Changing a nanobody against an archaeal winged helix-turn-helix protein

Target, a winged helix-turn-helix domain-containing protein, possibly one domain of it: MTEELVGYISGNRKREQIIQALSNGALEMSKIAKMARMPKRLAIKLLEDLERKELVKADGETYSLTETGIEIENRIRGM

Starting nanobody: EVQLVESGGGLVQPGGSLRLSCAASDYTISRLHMGWYRQAPGKGREFVAAIFRGGGTLYADSVKGRFTISRDNSKNTVYLQMNSLRAEDTAVYYCAAVRPSNLLEEYWGQGTQVTVSS

Modelled complex:
């Protein structure tokens, strides 16, 4: 399961940028889109996909990594 | 400790369909990431499909459009619907689970044989 999630994130530059942006804490969606240099509509879609895979969680307008998201981000960093 | 039991394997002709089941006990599957892996003779274990606690799915490229993973929380069971089967799909299929809080602790079923042959 872990390797598949690593591949899912690292195989898409935009997914990886979102996960990296959140590595230092929760961010609002607009700031995530700005840091990842993508349109807000794309950021919304990718965040929804990541949330459904339990890699991120939403609290109002902010997003943060879940426990799973943190572990996968750490694995990607160790590559 | 999560215990997983697969069923539904068998012999099927090319182009046929088969549905695998994975019944979990001692833990509620709604709290788990669940998946299917397969191993053909002389090959390593290969990822097939996953369903995450939040309901999202992930598929290996080799099965996209042919296989569907799903779950029924009321039966504590995960399914793999396999359509358009090919000889290359012949393998032992394993159900797997992890807790989102500890991805290194993997739970595995015993496997069920799927054979696709004329």
């Amino acid at each position: 399961m872990t390797e598949e999630l690593v591949g899912y994130i690292s195989g898409n530059r935009k997914r990886e940028q979102i996960i990296q942006a959140l590595s230092n804490g929760a961010l609002e969606m607009s700031k995530i889109a700005k840091m990842a240099r993508m349109p807000k509509r794309l950021a919304i879609k990718l965040l929804e996909d990541l949330e459904r895979k339990e890699l991120v969680k939403a609290d109002g307008e902010t997003y943060s990594l879940t426990e799973t998201g943190i572990e996968i981000e750490n694995r990607i960093r160790g590559m | 400790e999560v215990q997983l039991v697969e069923s539904g394997g068998g012999l099927v002709q090319p182009g046929g369909s088969l549905r695998l089941s994975c019944a979990a006990s001692d833990y509620t599957i709604s709290r788990l990431h669940m998946g299917w892996y397969r191993q053909a003779p002389g090959k390593g274990r290969e990822f097939v499909a996953a369903i995450f606690r939040g309901g999202g799915t992930l598929y290996a490229d080799s099965v996209k459009g042919r296989f569907t993973i799903s779950r029924d929380n009321s039966k504590n069971t995960v399914y793999l619907q396999m359509n358009s089967l090919r000889a290359e799909d012949t393998a032992v299929y394993y159900c797997a689970a992890v807790r989102p809080s500890n991805l290194l602790e993997e739970y595995w079923g015993q496997g069920t044989q799927v054979t696709v042959s004329s």

The target's site comprises helical residues T2, E4, L5, Y8, R52, K53, E67, T68, E71, I72 and R75, and loop residues M1 and E54. The starting binder meets it with H33 in CDR1, framework residues Y37 and F47, a CDR2 stretch from F52 to L58, and V98, P100 and L103 in CDR3. Numbering is sequential along each chain, not by an antibody scheme.

Every structure here is computed, and every effect comes from comparing modelled interfaces rather than from measurement. Each candidate alters the binder and is compared with the parent, the best design so far, initially the starting nanobody.

1. What does P100A in CDR3 do? Prediction: Binding is essentially unchanged. P100 makes a backbone hydrogen bond to target T68, whereas alanine only grazes E67 and T68, and binder L103 loses its contact with target I72. These contacts appear dispensable here. The parent stays.

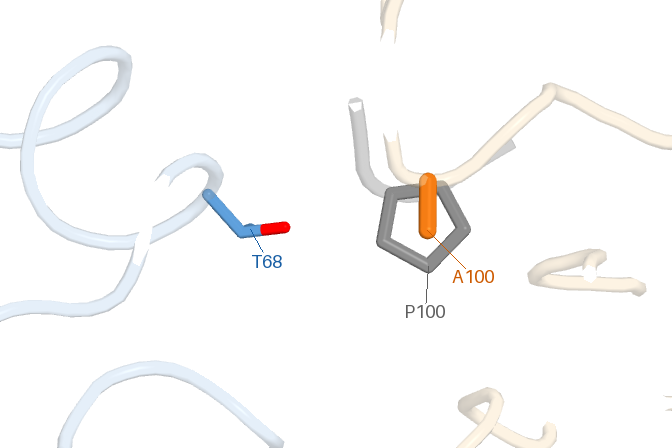
P100A beside target T68, with the old side chain gray, the new one orange and target residues blue. Here and below, any dashes link polar atoms that lie close in one sampled model; a bond that most other predictions lack is treated as absent in the text.

2. How does G55E in CDR2 fare? Prediction: The effect is neutral. Like glycine, glutamate only brushes target R52, forming no salt bridge despite the opposite charges. Binder A50 gains contact with target M1, but the candidate is not kept.

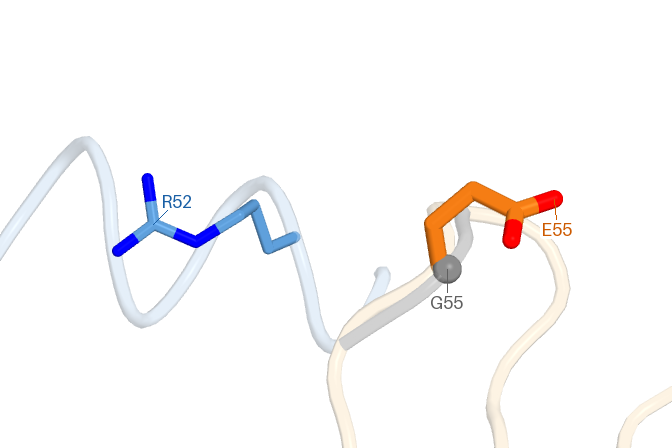
G55E with target R52.

3. What follows from G35W in CDR1? Prediction: The effect is strongly negative. G35 lies at the fringe of target M1, and with tryptophan the complex cannot be modelled reliably. There may be no room for a side chain here.

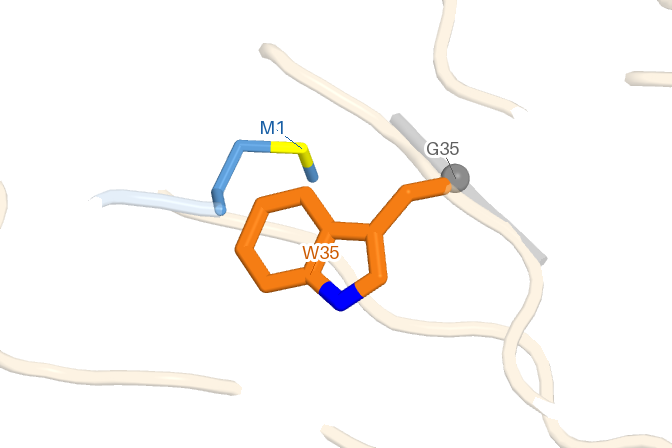
G35W and target M1, with the candidate overlaid on the parent's pose.

4. What happens with F52I in CDR2? Prediction: The candidate binds worse. F52 rests against target M1, L5 and K53, while isoleucine leaves the binder's placement uncertain. Both are hydrophobic, so the broad, flat ring is probably what suits this surface.

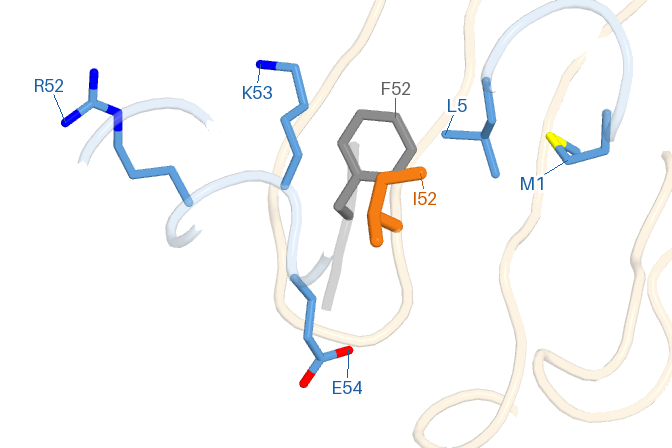
F52I among target M1, L5, R52, K53 and E54.

5. How do G35L in CDR1 and A50K in CDR2 act together? Prediction: They sharply diminish binding. Both original residues are tiny and lightly touch target M1, and no dependable complex emerges once they are enlarged. Crowding around the methionine is plausible, though this pair cannot assign the blame.

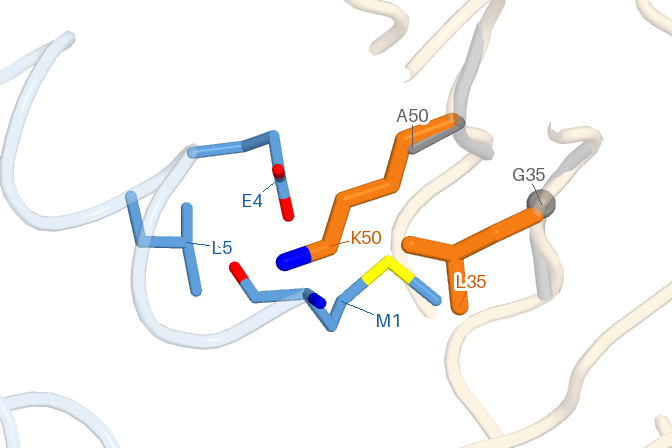
G35L and A50K near target M1, E4 and L5, superposed on the parent's pose.

6. What is the effect of G56S in CDR2? Prediction: It is negative. The backbone of G56 hydrogen-bonds to the backbone of target R52, but the serine candidate has no trustworthy docking arrangement. Glycine may allow a loop shape or close approach that a side chain hinders.

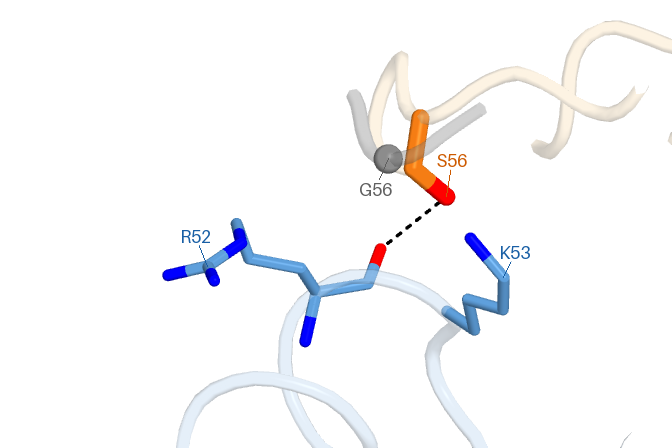
G56S beside target R52 and K53.

7. What comes of L58I in CDR2 with L104K in CDR3? Prediction: Binding stays about level. Isoleucine keeps leucine's contacts with target Y8 and K53 but gives up E4. Position 104 trades a glancing contact with target R75 for one with E71, and binder L103 loses target I72. The pair is tolerated but not carried forward.

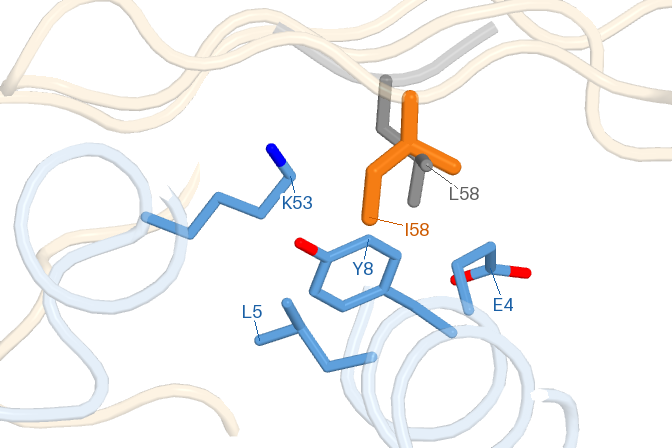
L58I with target E4, L5, Y8 and K53.

8. What does A50K do alone? Prediction: It diminishes binding. Alanine just reaches target M1, and lysine leaves the complex poorly defined. A long, charged side chain probably fits badly beside the hydrophobic methionine. The loss is milder than in candidate 5, suggesting that G35L adds harm there.

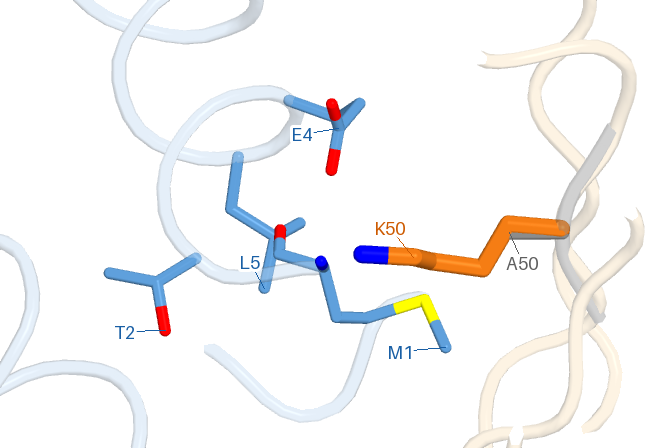
A50K near target M1, T2, E4 and L5, overlaid on the parent's pose.

9. How does F52R in CDR2 fare with A96V in CDR3? Prediction: The candidate binds much worse. The ring lying against target M1, L5 and K53 gives way to a charged chain, while a residue skirting M1 grows bulkier. No reliable complex results, and either change could be responsible.

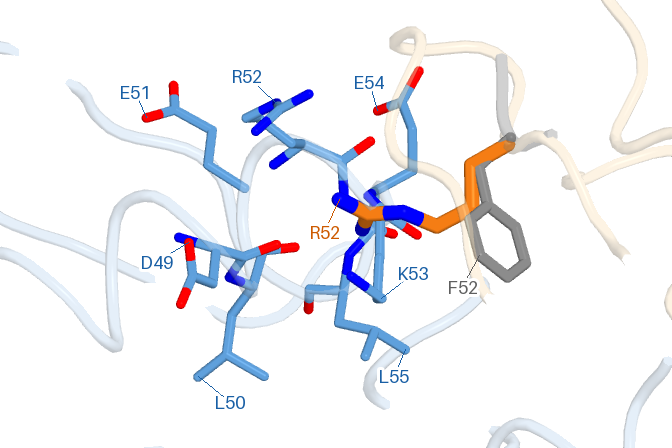
F52R near target R52, K53 and E54, superposed on the parent's pose.

10. What results from G55W in CDR2 plus L103R in CDR3? Prediction: There is little difference. Tryptophan, like glycine, only skims target R52. L103 lies against target T68, E71 and I72, whereas arginine just grazes E71 and R75. New contacts, binder A50 with target M1 and binder L104 with target E71, may compensate. The parent stays.

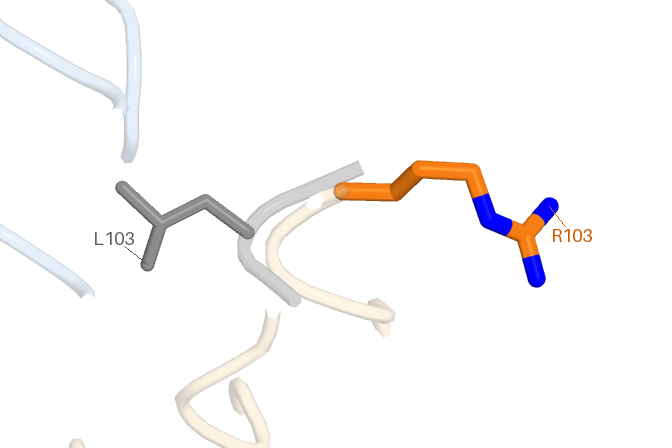
L103R, with the parent overlaid on the new pose and no target residue near enough to draw.

11. What do G54D and L58T, both in CDR2, do? Prediction: Their effect is strongly negative. Binder G54 lies close to target R52 and E54, and L58 covers target E4, Y8 and K53. The candidate cannot be placed with confidence. Aspartate might repel target E54, or threonine might offer too little hydrophobic surface, but neither is tested alone.

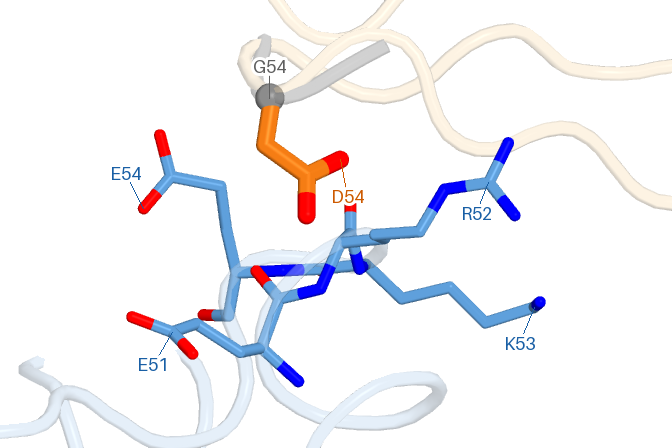
G54D near target E51, R52, K53 and E54, overlaid on the parent's pose.

12. What about F52R by itself? Prediction: It greatly diminishes binding, again without a credible complex. This change is enough to explain candidate 9, leaving the effect of A96V unknown. Like isoleucine, arginine lacks the aromatic ring that meets target M1, L5 and K53, and its charge may also be unwelcome beside target R52 and K53.

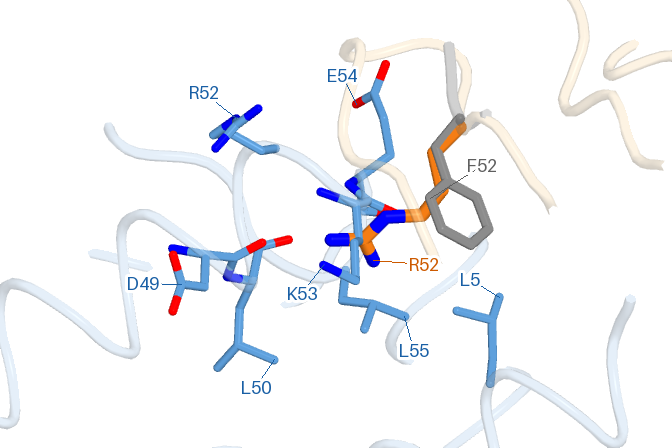
F52R near target L5, R52, K53 and E54, superposed on the parent's pose.

13. How does H33Y in CDR1 fare? Prediction: It greatly boosts binding. Tyrosine keeps histidine's contacts with target M1 and E54, extends to T68, and hydrogen-bonds to E54 and T68. Its longer reach and hydroxyl seem well matched to this partly polar patch. Target E54 also gains contact with binder F52 and a hydrogen bond to the backbone of binder R53. Binder G56 loses its bond to target R52, and L103 loses target I72. This candidate becomes the parent.

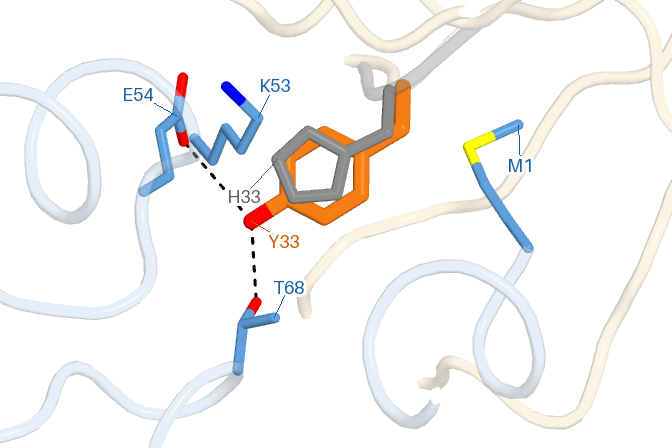
H33Y with target M1, K53, E54 and T68.

14. What does E106Y in CDR3 do? Prediction: The candidate binds better. Glutamate scarcely reaches target M1, while tyrosine hydrogen-bonds to the backbone at M1 and T2. The backbone of binder L103 also gains a bond to target T2, although binder Y37 no longer rests against target E4. A firmer hold on the start of the target chain probably explains the gain. E106Y joins H33Y in the parent.

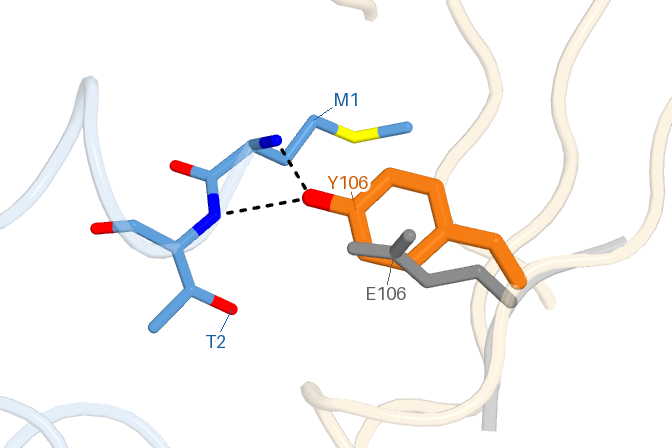
E106Y with target M1 and T2.

15. What is the effect of G35S in CDR1? Prediction: It is strongly negative. Glycine lightly touches target M1, but serine keeps no consistent contact and the binder settles in a different position. Binder A50 and V98 lose target M1, and Y33 loses its packing against target T68. With tryptophan and leucine candidates also faring badly, the site seems to need the space glycine leaves.

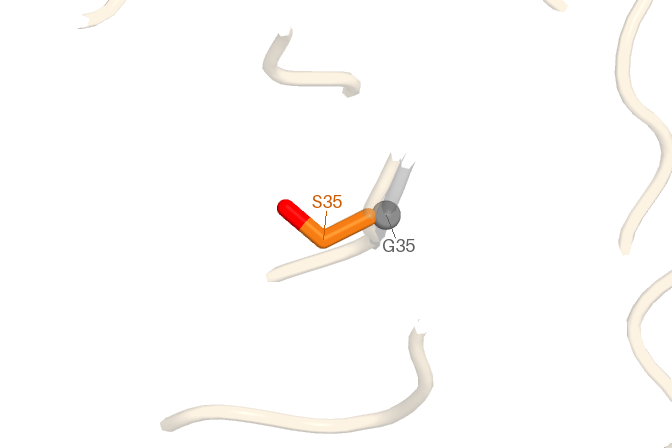
G35S, with the parent overlaid on the new pose and no target residue near enough to draw.

16. How does G56L in CDR2 fare? Prediction: The candidate binds far worse, and its placement is unresolved. In this parent G56 only brushes target R52, so losing the earlier hydrogen bond is not the explanation. Taken with serine, leucine suggests that the loop depends on glycine's size or flexibility.

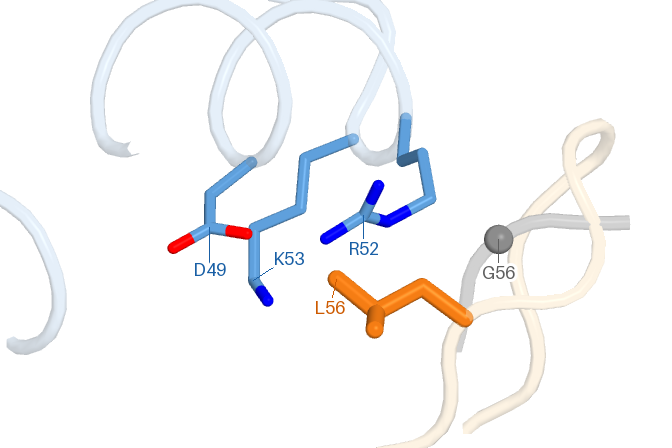
G56L with target D49, R52 and K53.

17. What follows from L103M with L104D in CDR3? Prediction: They severely diminish binding. In the parent, L103 rests on target T68 and E71 and bonds through its backbone to T2, while L104 grazes target R75. The candidate yields no dependable complex. The contacts do not explain the loss, especially since arginine at 103 is tolerated in candidate 10.

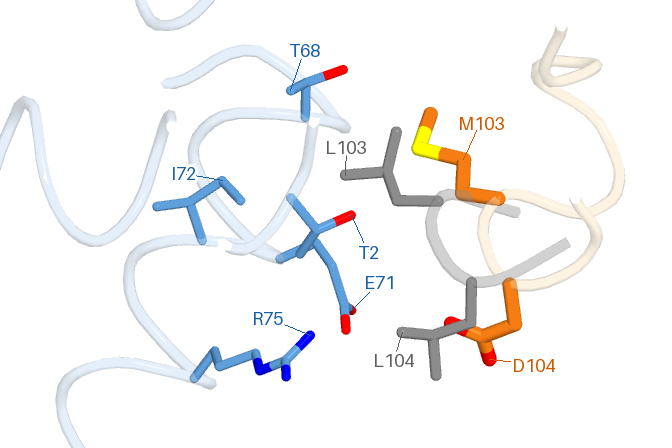
L103M and L104D near target T2, T68, E71, I72 and R75, overlaid on the parent's pose.

18. What happens with Y33F in CDR1? Prediction: The effect is strongly negative, leaving the binding arrangement in doubt. In this parent Y33 contacts target M1, E54 and T68 and hydrogen-bonds to T68. Phenylalanine removes only the hydroxyl, so a polar group, which histidine also offers, appears important here.

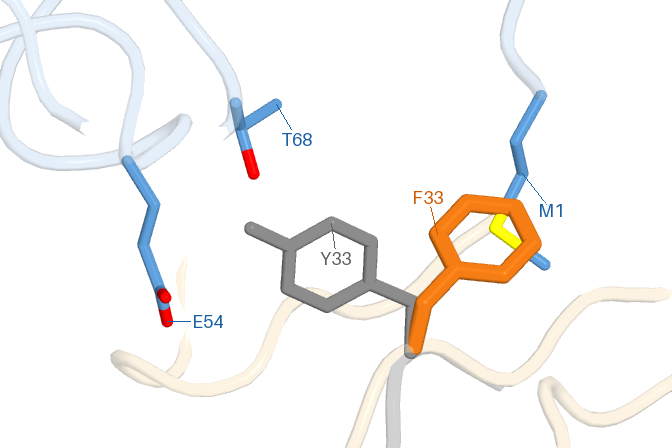
Y33F near target M1, E54 and T68, superposed on the parent's pose.

19. How does G54H in CDR2 fare with L104D in CDR3? Prediction: The pair boosts binding. Histidine keeps glycine's backbone hydrogen bond to target E54. Where leucine only grazed target R75, aspartate forms a salt bridge with it and hydrogen-bonds to target T2. Binder L103 swaps its backbone bond to target T2 for one to M1 and loses E71. Binder Y37 regains packing against target E4 but loses its bond to the M1 backbone. The contacts point to aspartate, yet neither change is isolated, and L104D also appears in candidate 17, so its partner matters. Both changes are kept.

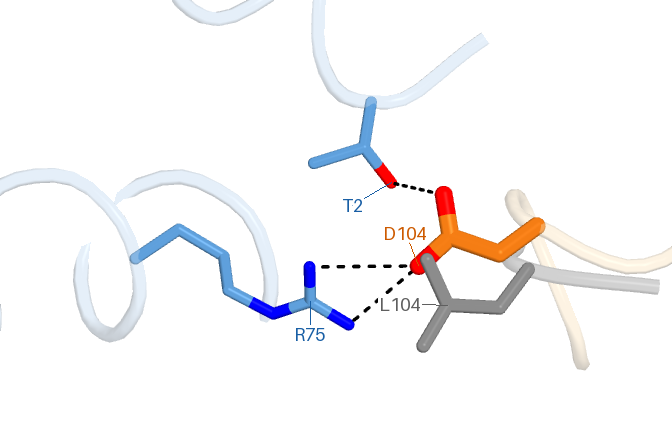
L104D with target T2 and R75.

The best design overall carries H33Y, G54H, L104D and E106Y. It is predicted to bind far better than the starting nanobody, and its interface is modelled with confidence.

Final nanobody: EVQLVESGGGLVQPGGSLRLSCAASDYTISRLYMGWYRQAPGKGREFVAAIFRHGGTLYADSVKGRFTISRDNSKNTVYLQMNSLRAEDTAVYYCAAVRPSNLDEYYWGQGTQVTVSS

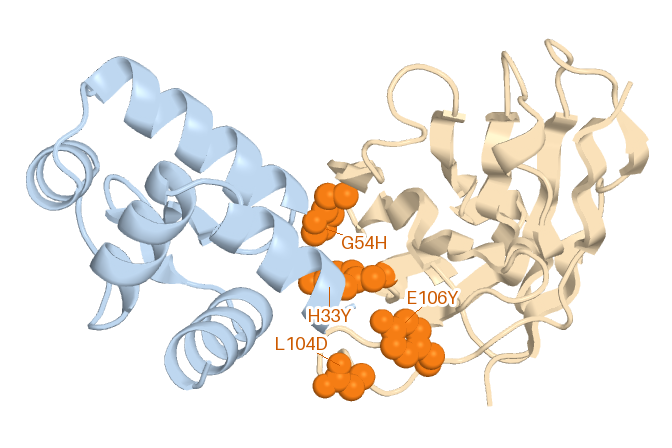
The final complex, with the target pale blue, the binder pale orange and side chains that differ from the start as orange spheres.

What does this target want from a binder? The predictions favor enclosing target M1 with binder Y33, A50, V98 and L103, with Y106 hydrogen-bonding to its backbone. Position 33 does best with a ring bearing a hydroxyl that reaches target E54 and T68. Position 52 favors phenylalanine against target L5, K53 and E54, and position 58 a hydrophobic side chain against target Y8 and K53.

Around these, the best modelled interface has binder Y37 and F47 on target E4, a salt bridge from binder R53 to target E54, and CDR2 backbone bonds to target K53 and E54. An acid at binder 104 complements target R75 and T2, though its gain is seen only alongside H54 and with L103 retained.

The predictions argue against replacing binder G35 or G56, putting lysine at 50, removing the ring at 52 or the hydroxyl at 33, and pairing G54D with L58T or L103M with L104D. Binder positions 55 and 100 accept the changes tried but show no predicted gain.